# Building a Binder Interface on a dUTP Diphosphatase

The target is a dUTP diphosphatase from the Terrabacteria group, and the sequence shown may be one domain of it. The binder is a minibinder of 76 residues.

Target sequence: MRKFEVIKAYLDQNIQKPKRSSKFSAGYDIESAEDLSIAPGEIKKVPTGLKVLMPNDEVLMIYPRSSLGIKKGLITSNAVGVVDSDYYNNLDNEGHLMIPLYNFSKEVVEIKKGERVAQGIFQKYFLTEDDEATEKRLGGFGSTGQ

Starting binder sequence: SFDENDWNDPRARPVAKRLMEVADAYGDDEGPSDDELWAVMVEAAREQGLDAGDMSLTEQVVLLQHAAVLVVEQRQ

Co-folded model of the target and the binder:
């Protein structure tokens, strides 16, 4: 099961669920949920109003839009975002996807609600043979009284 | 903040030049699409002996962002 959902704080904000931008794009266009300004040298986390549900063997990779860098002087501060399946509905922020943009230009850059600020691509990932997550669950072999 | 030494990747300068040329050709329009800019970056890198099939998507992103910094720096 794989879908984008709107988080509770944004349910009344008419947030559009991501769509693929073209027949040649594998990515889902992710839009800003708000109007905001990013000052020169500032890193701002752009709210999307979205969370993502996906299978536990998948990850959502968040890529920058090429045009934001070239035309507006915005790059992602983390280069490529990694959204784990366990981020969904976490207790801190409900799994809210936020896009950290760095303004490396000398001008204030405006972002409008509905402006595309990133692309998301779903990918499968694999574990090492010695992954300890299974052993920690099995490590509850009564060693801690779990 | 970025260190200026992070901008010394010799692969980024020819890519930035090519990207700037393509973007400038669109004049006042919104310019090339994201897909067009990405394709230009891939081809420019290949002209520098970098095969896109040998680059991870993350490496391509780092190159593109480095090139974008150079483009904006030249215009300002």
């Amino acid at each position: 099961m794989r879908k984008f959902e709107v988080i509770k704080a944004y349910l009344d904000q008419n947030i559009q669920k991501p769509k693929r931008s073209s027949k040649f794009s594998a990515g889902y266009d992710i839009e800003s949920a708000e109007d905001l300004s990013i000052a020169p040298g500032e890193i701002k986390k752009v709210p999307t109003g979205l969370k993502v549900l996906m299978p536990n063997d998948e990850v959502l990779m968040i890529y920058p839009r090429s045009s934001l860098g070239i035309k507006k002087g915005l790059i992602t501060s983390n280069a490529v975002g990694v959204v784990d399946s366990d981020y969904y509905n976490n207790l801190d922020n409900e799994g809210h996807l936020m896009i950290p943009l760095y303004n490396f230009s000398k001008e204030v850059v405006e972002i409008k609600k509905g402006e595309r600020v990133a692309q998301g691509i779903f990918q499968k990932y694999f574990l090492t043979e010695d992954d300890e997550a299974t052993e920690k669950r099995l490590g509850g072999f009564g060693s801690t009284g779990q | 903040s970025f260190d200026e030494n992070d901008w010394n990747d010799p692969r980024a300068r020819p890519v930035a030049k090519r990207l700037m040329e393509v973007a400038d050709a669109y004049g006042d329009d919104e310019g090339p699409s994201d897909d067009e800019l990405w394709a230009v970056m891939v081809e420019a890198a290949r002209e520098q002996g970098l095969d896109a099939g040998d680059m991870s998507l993350t490496e391509q992103v780092v190159l593109l962002q480095h090139a974008a910094v150079l483009v904006v720096e030249q215009r300002q």

## The site on the target

The target's site mixes greasy and charged features. A short helix presents S66, S67, G69, I70 and K71, with R65 just before it. Around it lie Y63, P64 and I75, the loop residues F104, S105 and K106, and R116 on another loop.

In the starting model, the binder met this surface with three helices and the loops beside them. From helix 3, L57 and V61 packed against the target's Y63, A68 and V71 against I70, and V69 and V72 against F104. L37 of helix 2 sat on S66, S67 and I70, and D34, at the start of that helix, paired with R65 and hydrogen-bonded to the two serines. The loop between helices 1 and 2 reached K71 through backbone hydrogen bonds.

Structures and outcomes alike were computed: a prediction model's own scoring of each interface, not a laboratory assay, decided how a variant was judged. Whether any of these designs really binds is unknown.

## The loops and the start of helix 2

The first variant combined F2I, P32W and R75K. In the starting design, F2, in the N-terminal loop, packed on the target's I75. P32, in the loop before helix 2, gave a backbone hydrogen bond to K71, and R75, near the end of helix 3, only grazed I70. Set against the running best, the F2I/P32W/R75K variant was predicted to be inferior in binding. The model did not place it reliably on the target, so its new contacts cannot be read. One possible factor is that isoleucine offers I75 less surface than phenylalanine, but the three substitutions were not separated.

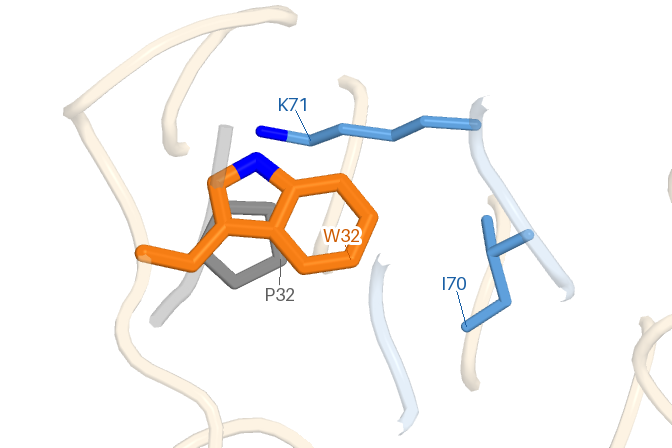
The P32W substitution near the target's I70 and K71, with the old side chain in gray, the new one in orange and the target's residues in blue. In every panel, a dashed line is a polar contact in that particular model; only those that persist from model to model count as bonds in the text.

The next variant was D34E/V69N. D34 formed a salt bridge with the target's R65 and hydrogen bonds with S66 and S67, while V69, on helix 3, packed on F104. D34E/V69N was expected to weaken binding, and the starting design remained the running best. Again no dependable pose emerged. Glutamate keeps the negative charge but is longer, which may have suited this closely bonded spot poorly; the share owed to V69N is unknown.

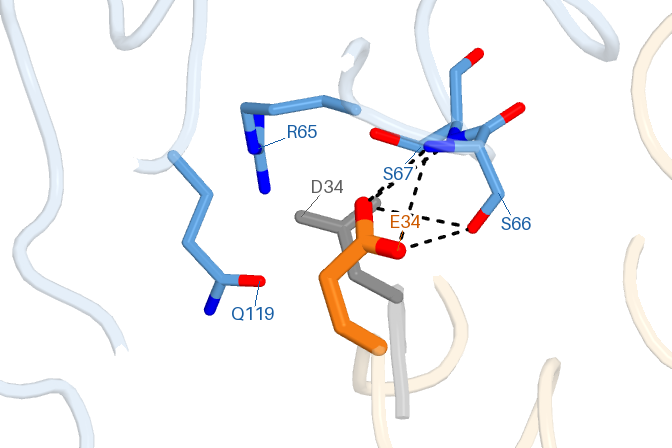
The D34E substitution beside the target's R65, S66, S67 and Q119.

D6S/V61Y followed. D6, in the N-terminal loop, had no lasting contact with the target, whereas V61, on helix 3, packed on Y63, P64, A79 and V80. The complex between the target and the D6S/V61Y variant was predicted to bind about as tightly as the running best, so neither substitution was kept. Y61 still packed on Y63 and P64, left A79 and V80, and gained packing and a hydrogen bond with Q119. Tyrosine is both aromatic and polar, so the new contacts probably offset the lost ones.

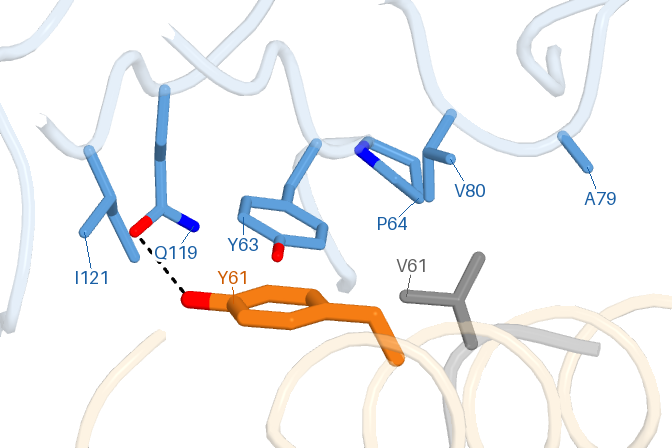
The V61Y substitution among the target's Y63, P64, A79, V80, Q119 and I121.

## The loop before helix 2 and the end of helix 3

E30D/M41F changed the loop before helix 2 and helix 2 itself. E30 made a backbone hydrogen bond to the target's K71; M41 had no steady contact with the target. Set against the running best, the E30D/M41F variant was predicted to be superior in binding, and both substitutions were carried forward. The contacts do not readily explain this. D30 now only brushed K71, F41 still touched nothing on the target, and D34 lost its backbone bond to S66. Elsewhere, the side chain of R75 gained a hydrogen bond to the backbone of I70.

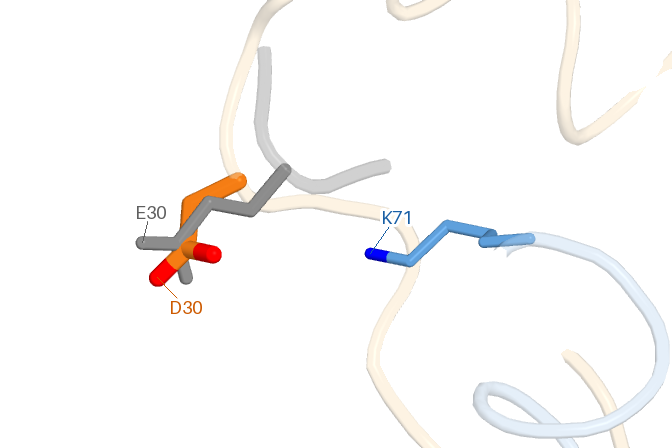
The E30D substitution near the target's K71.

That R75 was changed next, in L57V/R75W. L57, at the start of helix 3, packed on the target's Y63, and R75 held its bond to the backbone of I70. L57V/R75W was expected to weaken binding, and the running best stood. No trustworthy pose was obtained. Valine is smaller than leucine, and tryptophan lacks arginine's charge; either change could have contributed.

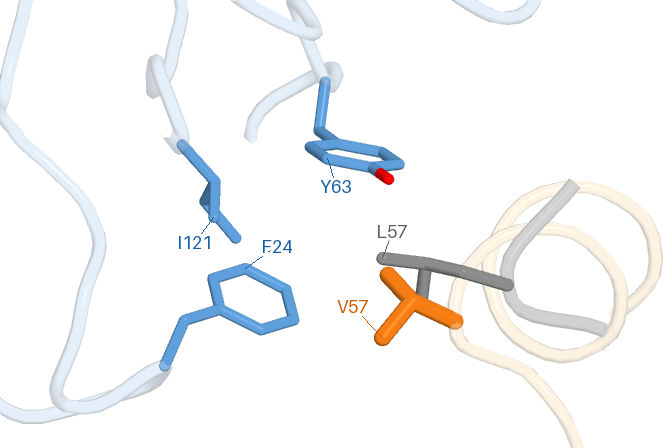
The L57V substitution near the target's F24, Y63 and I121.

## The middle of helix 3 and helix 1

V61A/Q65H altered two neighboring contacts on helix 3. V61 packed on the target's Y63, P64 and V80. Q65 packed on P64 and I75 and hydrogen-bonded to T76, both to its side chain and to its backbone. The complex between the target and the V61A/Q65H variant was predicted to bind far less tightly than the running best, and it was set aside. Its pose was too uncertain to interpret. Alanine would offer much less nonpolar surface than valine, a likely but unisolated part of the loss.

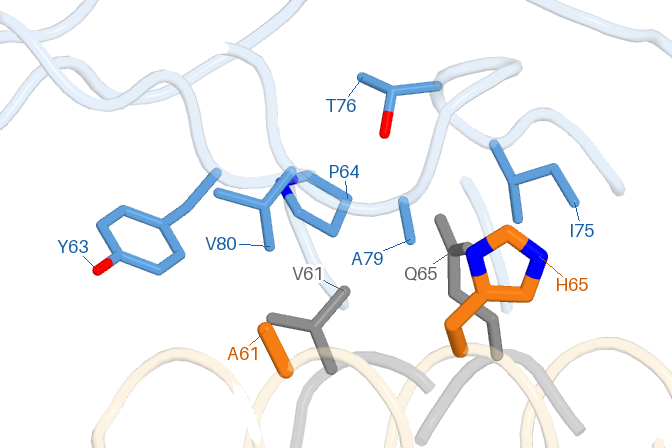
The V61A and Q65H substitutions near the target's Y63, P64, I75, T76, A79 and V80.

R11K was a single substitution on helix 1, where R11 had no steady contact with the target. Set against the running best, the R11K variant was predicted to be all but indistinguishable in binding, and R11 was retained. K11 made no steady contact either. A swap that keeps the positive charge, away from the interface, plausibly changes little.

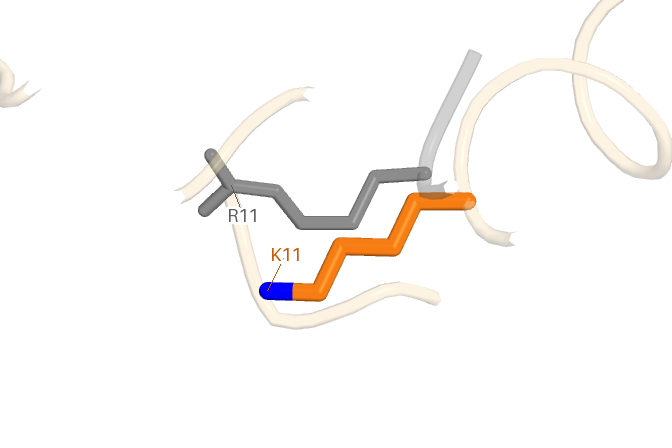
The R11K substitution, with no target residue close enough to be drawn.

L57V/V62A/A68Y returned to helix 3. L57 packed on Y63, V62 barely met A79, and A68 lay against G69 and I70. L57V/V62A/A68Y was expected to weaken binding severely, so the running best was unchanged. The new contacts could not be modelled with confidence. Tyrosine is far bulkier than alanine and may have been too large beside G69 and I70, though the other two substitutions cloud the picture.

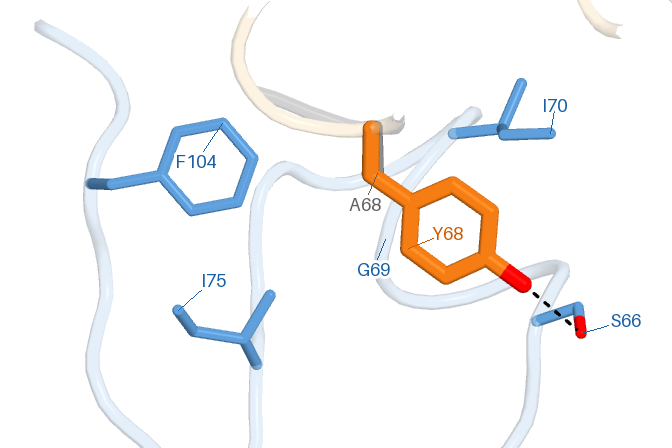
The A68Y substitution near the target's S66, G69, I70, I75 and F104.

A12M was another single substitution on helix 1, at a position with no steady target contact. The complex between the target and the A12M variant was predicted to bind far more tightly than the running best, and M12 was carried forward. M12 itself still touched nothing on the target. Instead, A23 now packed on I70 and K71, and G27 gave K71 a backbone hydrogen bond, while L19 left I70 and D34 lost its packing and salt bridge with R65. The effect appears to be indirect, and the contacts do not show how it arose.

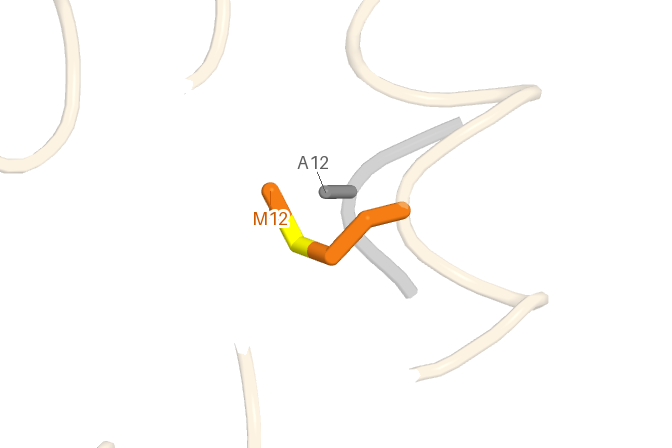
The A12M substitution, with the old binder laid onto the new pose and no target residue close enough to be drawn.

## The acidic loop and its neighbors

D30N/G31S/A68G came next. In the running best, D30 formed salt bridges with the target's R65 and R116, G31 made a backbone hydrogen bond to K71, and A68 packed on G69 and I70. Set against the running best, the D30N/G31S/A68G variant was predicted to be far inferior in binding, and none of it was kept. The model gave no firm pose. Asparagine has no charge to pair with the two arginines, which probably contributed.

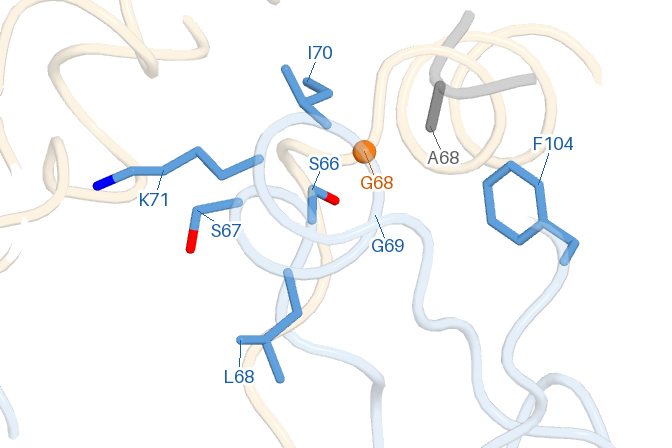
The A68G substitution, with the variant laid onto the earlier design's pose, near the target's S66, S67, L68, G69, I70, K71 and F104.

D34E/T58S/R75E touched three polar contacts. D34 packed on S66 and hydrogen-bonded to it and to Q119, T58 grazed Y63 and V80, and R75 bonded to the backbone of I70. D34E/T58S/R75E was expected to weaken binding by a wide margin, and the running best held. E34 kept its bonds to S66 but lost Q119, S58 gained a hydrogen bond to Y63, and E75 had no steady contact. A23 and V71 also came away from I70. The lost polar contacts fit the result, but no single substitution can be blamed.

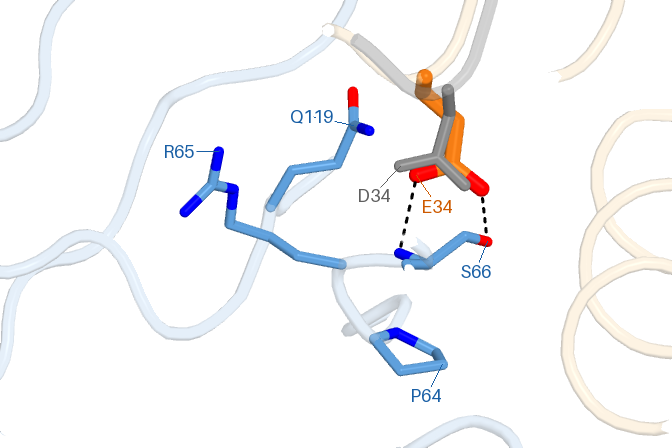
The D34E substitution near the target's P64, R65, S66 and Q119.

## Helix 1 beside K71, and the start of helix 3

A23E/L37I paired a site on helix 1 with one on helix 2. A23 packed on the target's I70 and K71, and L37 on S66, S67 and I70. The complex between the target and the A23E/L37I variant was predicted to bind far less tightly than the running best, so A23 and L37 stayed. I37 kept all its partners, but E23 scarcely met I70 and K71. The backbone bonds from G27 and D29 to K71 disappeared, as did D30's salt bridge with R65, although D34 regained its own. A charged side chain is probably a poor match for nonpolar I70, even with K71 nearby.

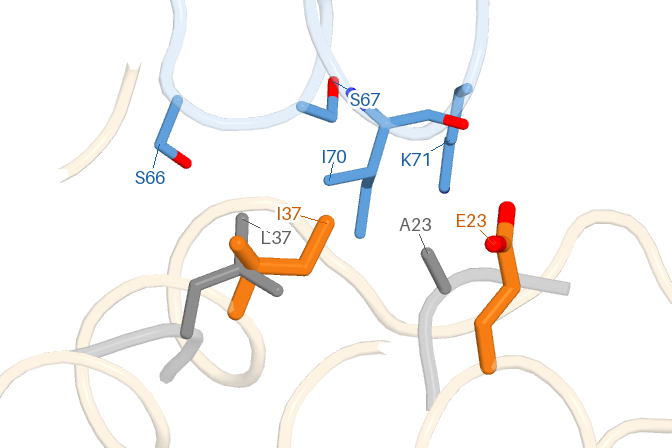
The A23E and L37I substitutions near the target's S66, S67, I70 and K71.

L57P tested the start of helix 3 alone, where L57 packed on Y63. Set against the running best, the L57P variant was predicted to be inferior in binding, and leucine was retained. P57 had no steady contact, though the neighboring T58 now packed on Y63. Here the loss belongs to one substitution, and the missing leucine contact probably explains part of it.

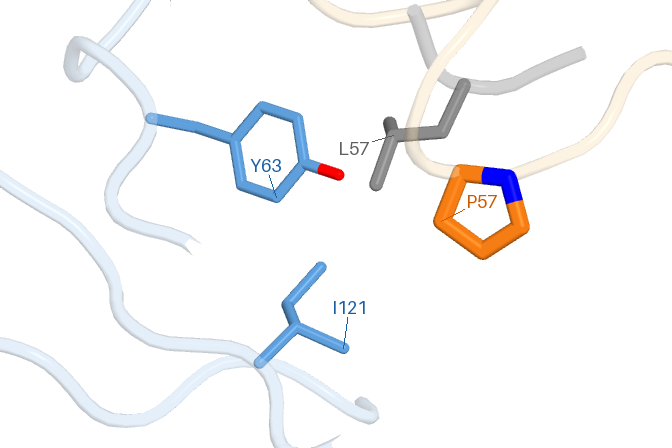
The L57P substitution near the target's Y63 and I121.

Y26Q/D34M/L57F changed all three segments. Y26 barely touched K71, D34 held its hydrogen bonds to S66 and Q119, and L57 packed on Y63. Y26Q/D34M/L57F was expected to weaken binding greatly, and it was not adopted. F57 packed on Y63, Q119 and I121, more than leucine had reached, but M34 only skimmed S66 and Q119, and A23 lost I70. Methionine cannot replace aspartate's charged hydrogen bonding, which is a likely part of the cost.

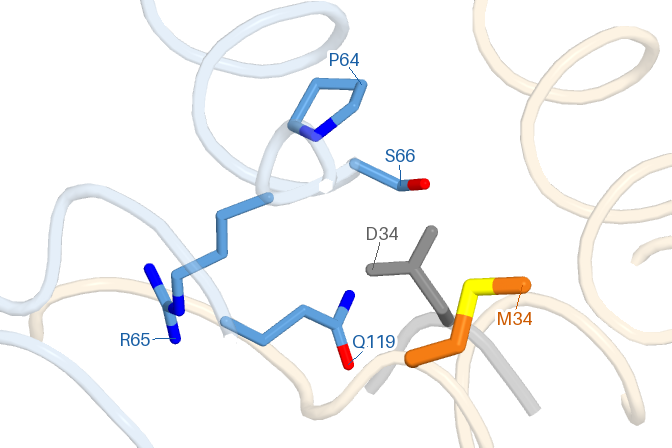
The D34M substitution near the target's P64, R65, S66 and Q119.

## The loop before helix 3, and the acidic loop with helix 3

M55F changed a residue in the loop before helix 3 that had no steady contact with the target. The complex between the target and the M55F variant was predicted to bind about as tightly as the running best, and M55 was kept. F55 made no steady contact either, in keeping with a position outside the interface.

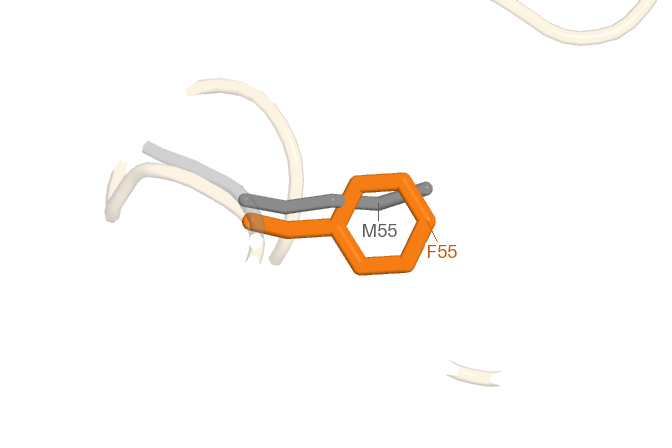
The M55F substitution, with no target residue close enough to be drawn.

S33D/Q60R/V69E joined a loop position to two on helix 3. S33 and Q60 had no steady target contact, and V69 packed on F104. Set against the running best, the S33D/Q60R/V69E variant was predicted to be superior in binding, and all three substitutions were carried forward. D33 formed salt bridges with the target's R65 and R116, R60 remained without contact, and E69 still packed on F104. D30 exchanged its salt bridge with R65 for a backbone hydrogen bond, and its side chain bonded to the backbone of R116. Opposite charges make D33 the most readable contribution, though it was not tested alone.

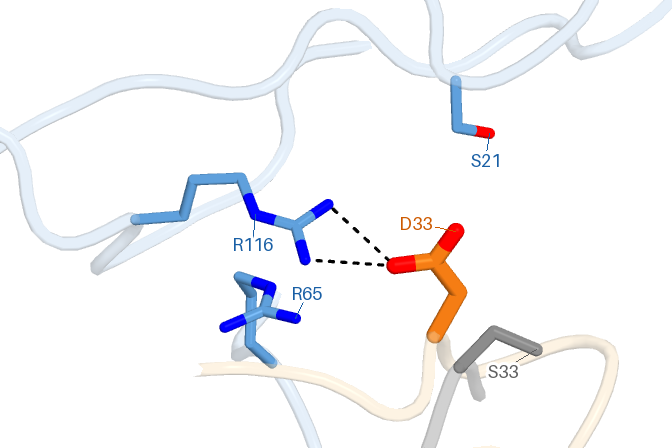
The S33D substitution near the target's S21, R65 and R116.

The last running best was also the best overall, carrying A12M, E30D, S33D, M41F, Q60R and V69E. It was predicted to bind far better than the starting design.

Final binder sequence: SFDENDWNDPRMRPVAKRLMEVADAYGDDDGPDDDELWAVFVEAAREQGLDAGDMSLTERVVLLQHAAELVVEQRQ

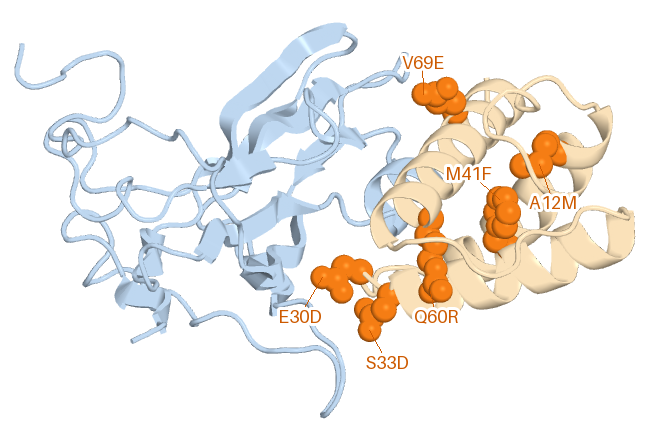
The whole final complex, with the target in pale blue, the binder in pale orange and the side chains that differ from the start as orange spheres.

## What this target wants from a binder

The predictions favor an acidic loop facing the target's R65 and R116. Aspartate at binder positions 30 and 33 supplied that charge, and the variant that neutralized D30 fared much worse, though alongside other changes. In the same loop, backbone hydrogen bonds from G27, D29 and G31 held K71 in the final model.

At position 34, the predictions favor aspartate, which bonded to S66 and Q119. Glutamate and methionine both appeared in weaker variants, always with other substitutions. R75, bonded to the backbone of I70, likewise had no successful replacement, but was never tested alone.

The nonpolar core calls for fitted side chains more than for sheer size. Leucine at 57 is the best supported, since proline alone weakened the prediction; the valine and phenylalanine variants also lost, but in company. Position 61 appeared to accept valine or tyrosine, while alanine came with a large loss. Small alanines at 23 and 68 suited the surface around I70, and the models advise against glutamate at 23 and, less certainly, tyrosine or glycine at 68. Position 69 resists a simple rule: asparagine appeared in a weaker variant and glutamate in a stronger one.

Finally, residues without target contact cannot be assumed neutral. R11K and M55F changed little, yet A12M was predicted to help greatly, for reasons the contacts leave open.